# Design review: a minibinder against a DUF4157 domain-containing protein

The target was a DUF4157 domain-containing protein from Planctomycetota.

Target sequence: MHSRISQRAWTLWLLTWAAPWSLVGAMFGLLGLATGGGAQRTGRVLEFWGGVPAWILGKMPIAGGASAITLGHVVLARSRPLLDQTRSHEAIHVAQYELLGPFFIPAYLGYSLWLWCVGLDPYFDNPFEKEAYGVSETRAPHQH

Starting binder sequence: QPRLEDDPNYQRALGYEEEGDDMPSEDYERMIAQLPEGLERARQRGMSPEFYELYRAQQEGYAAFERAMLAVRERQAAAQ

Here is the predicted structure of the unmutated complex.
């Protein structure tokens, strides 16, 4: 199809659908800038690093702290190098926000809680994280 | 044996340090120290061998870079 208007409308929908979490991410991103961090844009994604949000990421209970986190169309990272290294992983989370909108976080946490309750790993067994690492078998529906 | 200055990770780390990387050295040290626990946790969850190798290779690559960041900072501190 030939409509640039359809592509712009679709992009605007995706931005709007994920906007509640993008606004939360942008608030933390601005806090990061105000406390010594940096920012850049990659396509429709705003990327931030450093500052107070970087300190918060370091306190998260994941193998030495989290390197980055995605909130809608905003990525917050501990440092510029860690942002660059994790960009592909976080881009999958952006796509998950674009699919599920404001419901992505409840779905993620619901899976993590269920996994924890049944003795599995809330992070590594979470299907959203498996997808972000590129290991989902649901991507091979024609194995016969 | 390759010199430190010829290590690609070291050269990338120099670039980021010149740009003003704000992450404290203590955080890099903690990430490196906790890597074995993170890999063991990943293995224990029945991760397929293919998934585990992708994850391990990525994490080891990050650790190599993190060590290079610390090496750059150690060399710069020694040159004061």
């Amino acid at each position: 199809m030939h409509s640039r208007i359809s592509q712009r409308a679709w992009t605007l929908w995706l931005l709007t659908w994920a906007a509640p979490w993008s606004l939360v991410g942008a608030m933390f991103g601005l806090l990061g800038l105000a406390t010594g961090g940096g920012a850049q844009r990659t396509g429709r994604v705003l990327e931030f690093w450093g500052g107070v949000p970087a300190w918060i990421l370091g306190k998260m209970p994941i193998a030495g702290g989290a390197s980055a986190i995605t909130l809608g169309h905003v990525v917050l990272a501990r440092s510029r190098p860690l942002l660059d290294q994790t960009r592909s992983h976080e881009a999958i989370h952006v796509a998950q926000y674009e699919l599920l909108g404001p419901f992505f976080i409840p779905a993620y946490l619901g899976y993590s809680l269920w996994l924890w309750c049944v003795g599995l790993d809330p992070y590594f067994d979470n299907p959203f994280e498996k997808e972000a690492y590129g290991v989902s078998e649901t991507r091979a529906p024609h194995q016969h | 044996q390759p010199r430190l200055e010829d290590d690609p990770n070291y050269q990338r780390a120099l670039g980021y340090e010149e740009e003003g990387d704000d992450m404290p050295s203590e955080d890099y040290e903690r990430m490196i120290a906790q890597l074995p626990e993170g890999l063991e946790r990943a293995r224990q969850r029945g991760m397929s061998p293919e998934f585990y190798e992708l994850y391990r290779a990525q994490q080891e690559g990050y650790a190599a870079f993190e060590r290079a960041m610390l090496a750059v900072r150690e060399r710069q501190a020694a040159a004061q």

All structures and changes in binding described here were predicted, not measured.

## Helix 3 and its partners on the target

Trial 1 combined Tyr28Glu + Arg41Lys + Phe51Val. In the binder's helix 2, Tyr28 grazed target Ser79 and Pro81 and Arg41 had no stable partner; in helix 3, Phe51 lay against target Lys130, Tyr133 and Val135. Predicted recognition of the target was poorer. The variant could not be placed reliably, leaving the responsible substitution unclear.

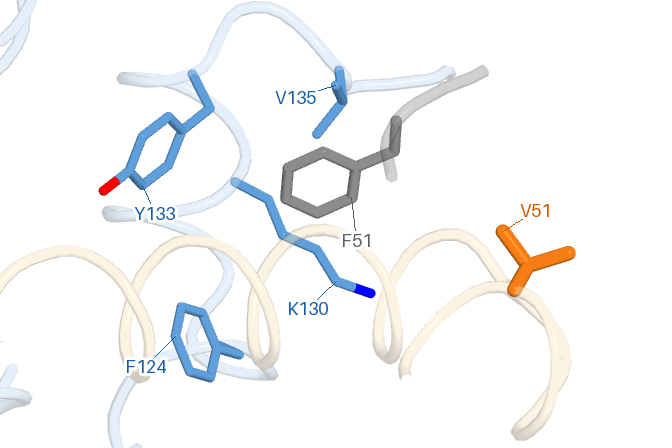
Phe51Val overlaid on the earlier pose near target Phe124, Lys130, Tyr133 and Val135, with the old side chain gray, the new one orange and target residues blue. Only one of the repeated predictions is pictured each time, with dashes for its possible hydrogen bonds; the description keeps to bonds found in a majority of the models.

Trial 2 replaced the same ring through Phe51Met alone. The modelled interface bound about as well as before. Methionine kept target Lys130 and Tyr133 but lost Val135, suggesting that a long hydrophobic chain could stand in for the ring. The starting sequence remained the working design.

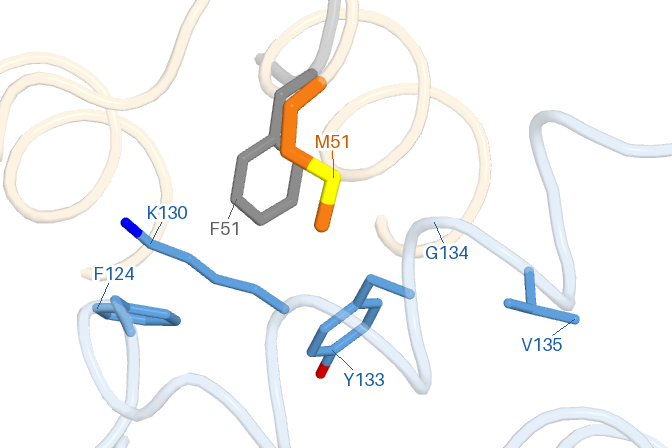
Phe51Met beside target Phe124, Lys130, Tyr133, Gly134 and Val135.

Trial 3 altered helix 3 by Phe65Leu, removing a ring that rested on target Pro81 and Gln85. The binder's predicted grip loosened. No dependable pose emerged, but leucine may have covered this surface less well than a flat ring.

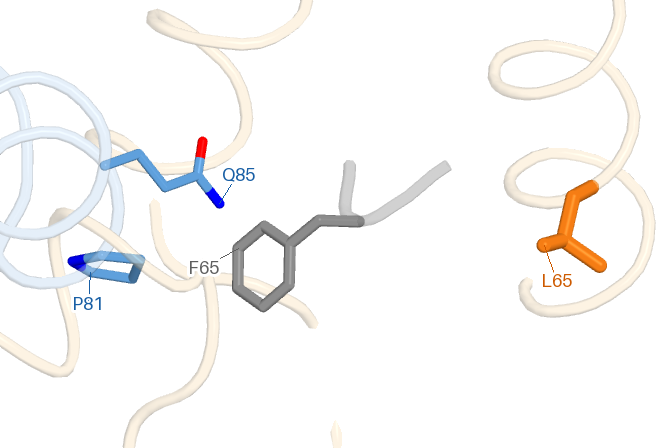
Phe65Leu overlaid on the earlier pose near target Pro81 and Gln85.

Trial 4 made Gln58Glu, where the helix 3 glutamine leaned on target Tyr133. The substitution left computed binding essentially unchanged and was not kept. Glutamate made the same contact, probably because its shape is so similar.

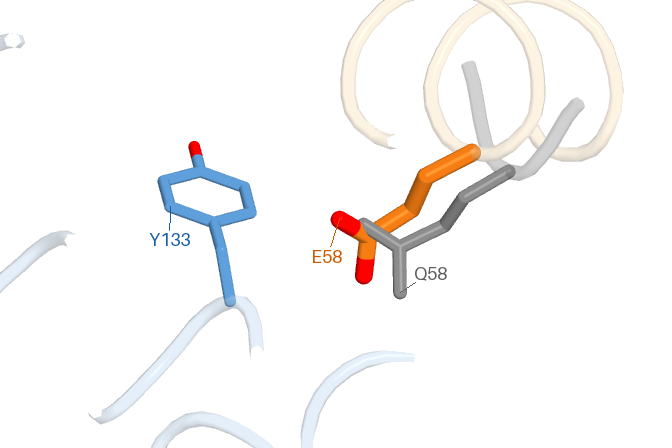
Gln58Glu beside target Tyr133.

Trial 5 introduced Leu54Arg at a helix 3 position that only brushed target Val135. Predicted binding was enhanced, and this became the working design. Arginine lay against target Gly134 and hydrogen-bonded to its backbone, so a long donor apparently suited this loop better than leucine did.

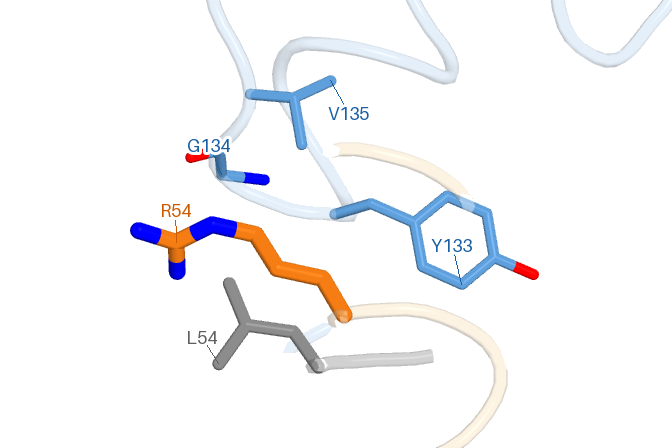
Leu54Arg beside target Tyr133, Gly134 and Val135.

Trial 6 combined Phe51Met + Tyr62Phe + Glu66Asp along helix 3. Phe51 touched target Phe124, Lys130, Tyr133 and Val135, Tyr62 met target Gln85 and Thr86, and Glu66 skimmed target Leu82. Predicted recognition was better, and all three were carried forward.

In a shifted pose, binder Phe62 added target Ser67 and Leu82, Asp66 formed a salt bridge with target Arg78, and Met51 kept its predecessor's partners except Lys130. Elsewhere, binder Asp27 paired with target Lys59, and binder Tyr16 traded a hydrogen bond to target Asp84 for contact with Trp49 and Ser79. The less polar ring and the new charge pairs plausibly helped, but no single substitution could be credited.

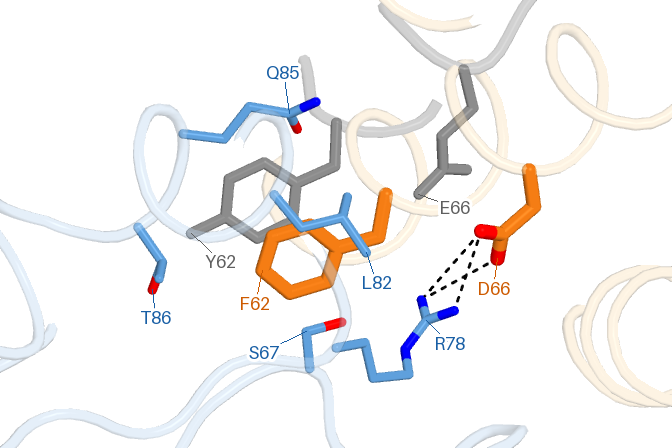
Tyr62Phe + Glu66Asp among target Ser67, Arg78, Leu82, Gln85 and Thr86.

## The surfaces around target Phe124 and Leu82

Trial 7 made Arg12His + Arg45Tyr + Gly61Arg, one in each binder helix. Arg12 rested on target Pro81, Arg45 lay against target Phe124 and salt-bridged Asp121, and Gly61 scarcely reached target Gln85. The modelled interface bound far worse, with no reliable pose. Losing the salt bridge or crowding the glycine site could each have contributed.

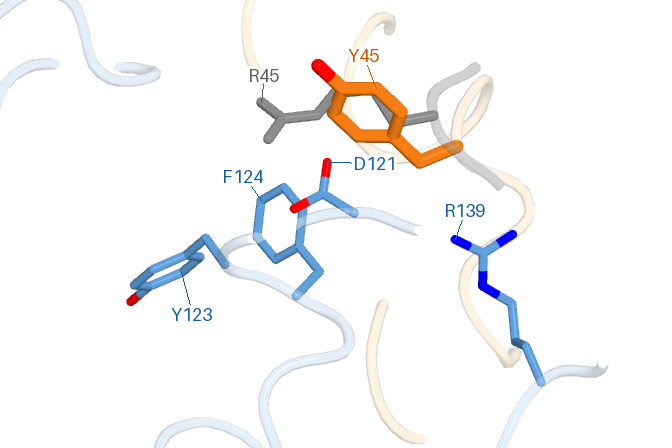
Arg45Tyr near target Asp121, Tyr123, Phe124 and Arg139.

Trial 8 altered the binder by Met23Ser + Tyr55Phe + Phe62Ile. Loop residue Met23 grazed target Ala54, Trp55 and Arg78; in helix 3, Tyr55 met target Phe124 and Tyr133, and Phe62 covered target Ser67, Leu82, Gln85 and Thr86. The predicted grip loosened. Ser23 had no lasting contact, Phe55 kept its partners and added target Ala63, and Ile62 retained only target Leu82. Reduced coverage at position 62 was a likely cause, though it was not isolated.

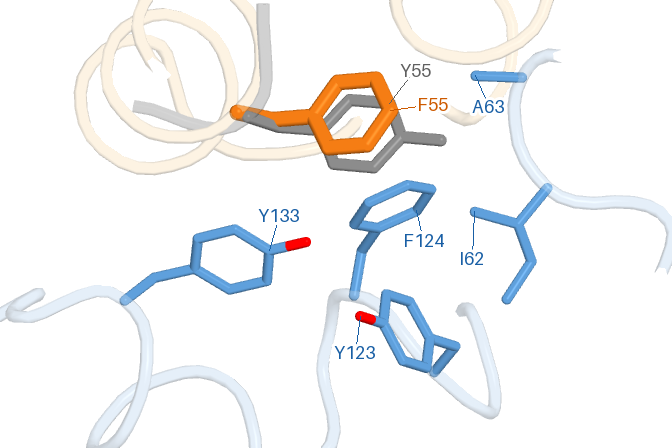
Tyr55Phe among target Ile62, Ala63, Tyr123, Phe124 and Tyr133.

Trial 9 combined Met31Gln + Leu35Ile + Phe62His. In helix 2, Met31 lay along target Arg78 and Leu35 had no regular partner, while Phe62 covered the patch around target Leu82. The substitutions weakened predicted binding. The pose moved, with Gln31 only brushing target Arg78 and Leu82 and Ile35 still unengaged. His62 touched target Leu82 and hydrogen-bonded to Ser67 and Gln85, but those bonds perhaps failed to repay the loss of hydrophobic surface.

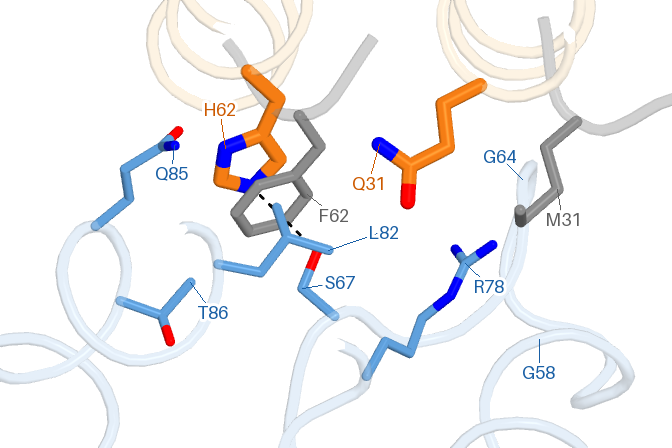
Phe62His + Met31Gln among target Gly58, Gly64, Ser67, Arg78, Leu82, Gln85 and Thr86.

Trial 10 introduced Glu19Asp + Glu50Asp + Tyr55Lys. Glu19 in helix 1 salt-bridged target Arg80, Glu50 in helix 3 touched target Val135, and Tyr55 sat against target Phe124 and Tyr133. Computed binding was greatly diminished, and no trustworthy pose remained. The shorter acids may have fallen short of their partners, or lysine may have been a poor replacement for a ring among aromatic neighbours.

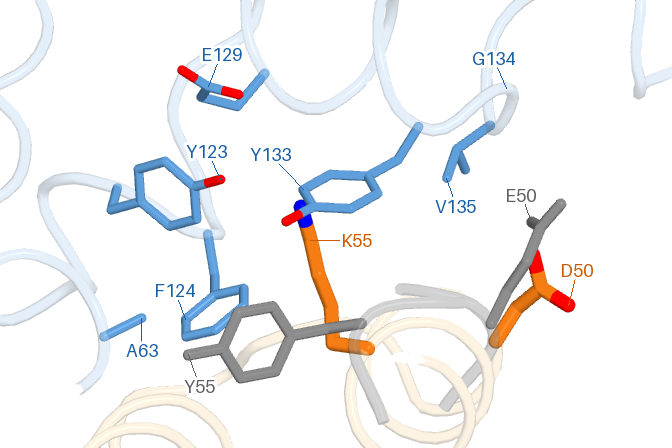
Tyr55Lys + Glu50Asp near target Tyr123, Phe124, Glu129, Tyr133 and Val135.

Trial 11 made Asp27Glu + Met31Gln + Gly46Asn. From helix 2, Asp27 paired with target Lys59 and Met31 touched target Arg78; loop residue Gly46 had no consistent contact. Predicted recognition was far poorer, and the placement was too uncertain to show why. Met31Gln had now appeared in two unfavorable combinations, but never alone.

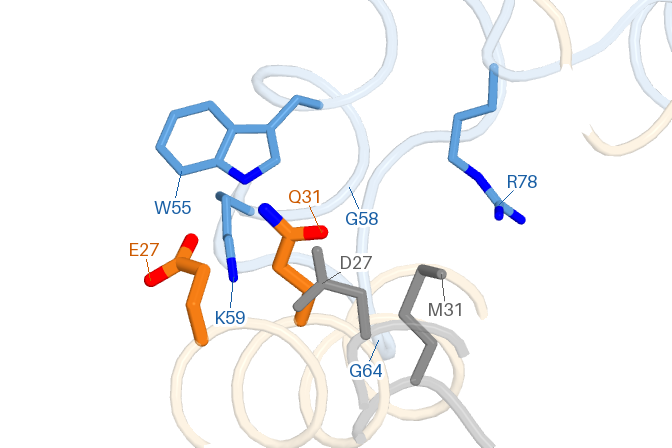
Met31Gln + Asp27Glu overlaid on the earlier pose near target Trp55, Gly58, Lys59, Gly64 and Arg78.

Trial 12 tested Phe62Met alone, replacing the ring over target Ser67, Leu82, Gln85 and Thr86. The modelled interface bound worse. Methionine kept only Ser67 and Leu82, and the salt bridges from binder Asp27 and Asp66 disappeared. Together with the isoleucine and histidine variants, this suggested a preference for a side chain both broad and nonpolar. The working design remained that of trial 6.

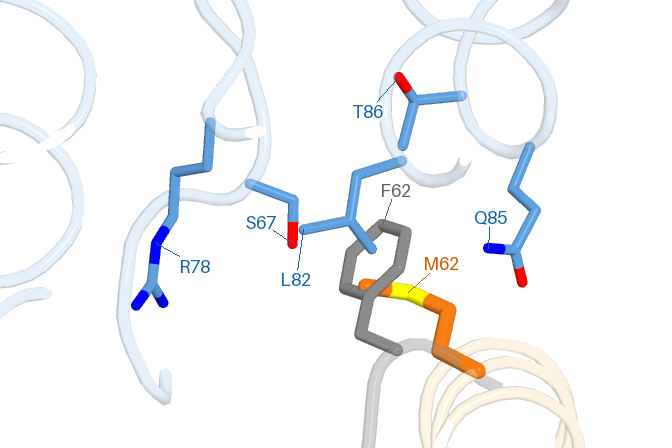
Phe62Met among target Ser67, Arg78, Leu82, Gln85 and Thr86.

## Helices 2 and 3, from the target's Ala63 loop to His89

Trial 13 altered helix 2 by Gln34Asp, where glutamine had no persistent target contact in the working design. The predicted grip tightened, and the substitution was kept. Aspartate had no regular partner either, so direct contacts did not explain the gain. Elsewhere, binder Arg41 reached target Ala63 and binder Tyr16 regained its bond to target Asp84, while the salt bridge to target Lys59 was lost.

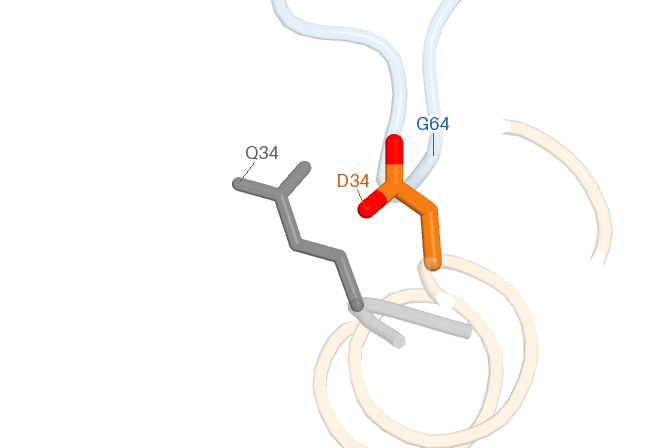
Gln34Asp near target Gly64.

Trial 14 combined Leu35Glu + Ala57Glu + Gln58Glu. Neither Leu35 nor Ala57 in helix 3 steadily engaged the target, and Gln58 lightly touched target His89 and Tyr133. The substitutions sharply weakened predicted binding and left no credible pose. Since Gln58Glu alone had been neutral in the starting design, charge at the two formerly nonpolar sites seemed the likelier cause.

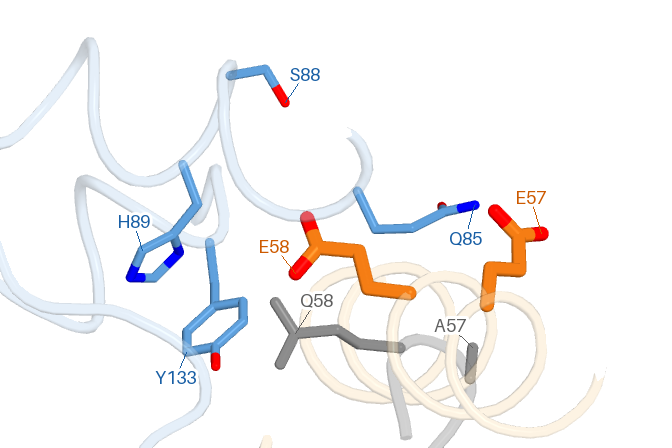
Gln58Glu + Ala57Glu near target Gln85, Ser88, His89 and Tyr133.

Trial 15 introduced Gly38Ala where helix 2 just met target Ala63 and Gly64. Expected binding was greatly diminished. The new methyl group pressed on target Ala63, the pose shifted, and binder Arg41 lost its contact with that residue. Glycine probably left room for the target loop to approach closely.

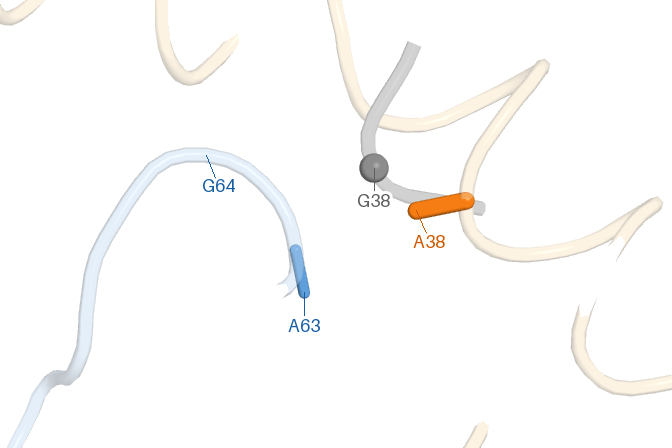
Gly38Ala beside target Ala63 and Gly64.

Trial 16 repeated Phe65Leu on the current working design, whose ring still rested on target Pro81 and Gln85. Predicted recognition was far poorer, again without a dependable pose. Losses in two backgrounds suggested that hydrophobicity alone could not replace the ring's size and shape.

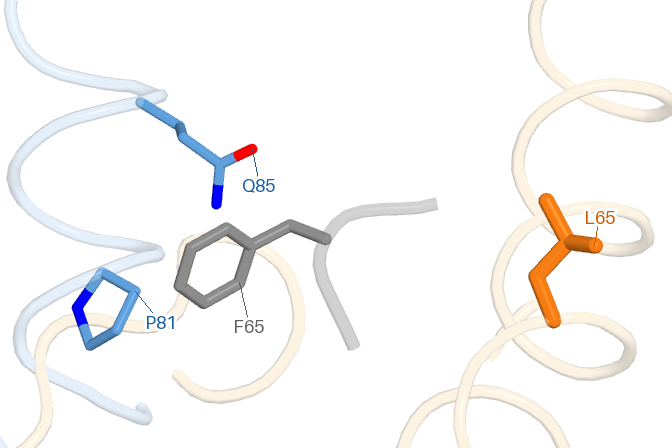
Phe65Leu superimposed on the earlier pose beside target Pro81 and Gln85.

Trial 17 made Met47Ala + Gln58Glu + Gln59Lys. Loop residue Met47 lay on target Phe124; in helix 3, Gln58 grazed target His89 and Tyr133 and Gln59 grazed target Ser67. The modelled interface bound better, and the variant became the working design.

The pose shifted, with Ala47 still touching target Phe124. Glu58 hydrogen-bonded to target His89 and Tyr133, while Lys59 lay against target Ala63 and bonded to the backbone of Ala63 and Gly65. Turning marginal contacts into hydrogen bonds probably helped, although the contributions were not separated. The earlier neutral result for Gln58Glu suggested that any benefit from it depended on its surroundings.

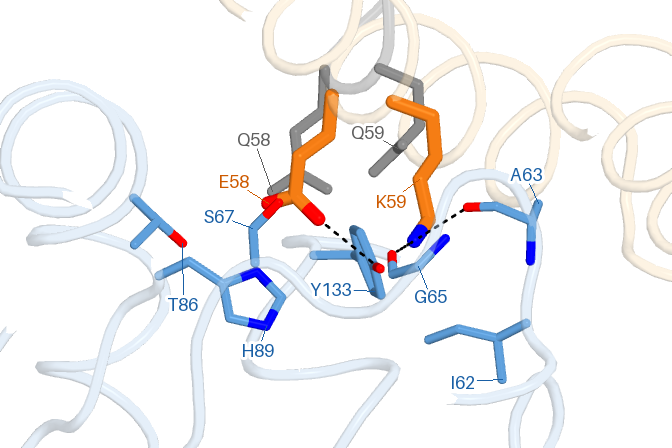
Gln58Glu + Gln59Lys among target Ala63, Gly65, Ser67, His89 and Tyr133.

Trial 18 altered the binder by Leu35Glu alone, at a leucine that now sat against target Ala63. The predicted grip loosened greatly, and the variant could not be positioned with certainty. A carboxylate was probably costly to bury beside the target loop or within the binder itself, which would also fit trial 14.

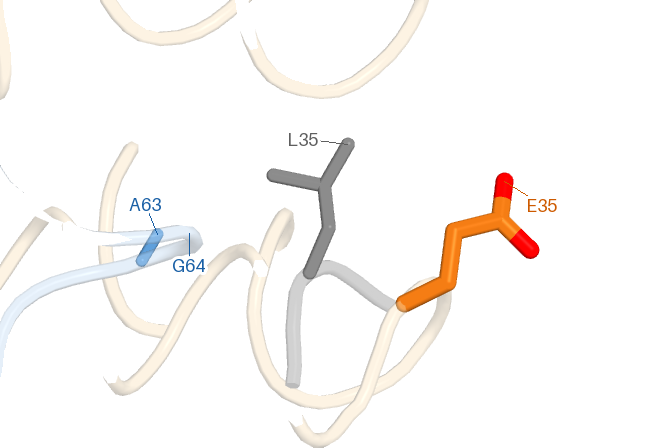
Leu35Glu overlaid on the earlier pose near target Ala63 and Gly64.

## The interface as a whole

The best design came from trial 17 and carried Gln34Asp + Met47Ala + Phe51Met + Leu54Arg + Gln58Glu + Gln59Lys + Tyr62Phe + Glu66Asp. It was predicted to bind far better than the starting design, with a confidently modelled interface.

Final binder sequence: QPRLEDDPNYQRALGYEEEGDDMPSEDYERMIADLPEGLERARQRGASPEMYERYRAEKEGFAAFDRAMLAVRERQAAAQ

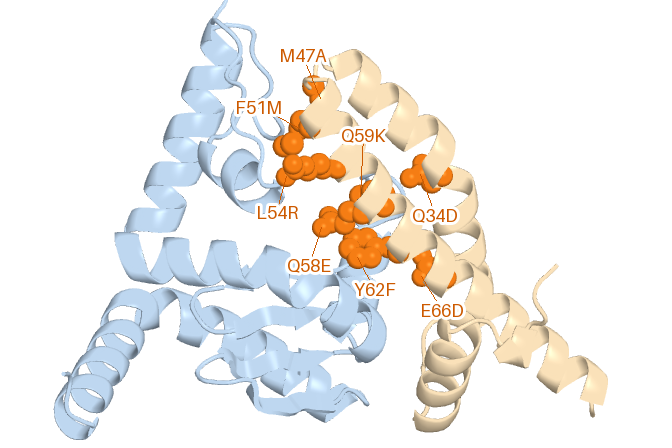
The whole final complex, with the target pale blue, the binder pale orange and side chains that differ from the start as orange spheres.

The predictions favored an interface carried mainly by binder helix 3, with phenylalanines at 62 and 65 covering the surface around target Pro81 and Leu82. Near target Phe124 and Tyr133, binder position 51 accepted methionine or phenylalanine, alongside an aromatic Tyr55. The favored polar residues were Arg54 reaching the backbone of target Gly134 and, as parts of combinations, Lys59 at the target's Ala63 loop, Glu58 at target His89 and Tyr133, and Asp66 opposite target Arg78.

On helix 2, the predictions favored glycine at 38, nonpolar leucine at 35 and, for unclear reasons, aspartate at 34. The best design also retained Met31 and the salt bridges from binder Glu19, Asp27 and Arg45 to target Arg80, Lys59 and Asp121, respectively, though these positions were changed only in combinations. The clearest things to avoid, by prediction, were aliphatic replacements for the binder's rings at 62 and 65, added bulk at 38 and negative charge at 35.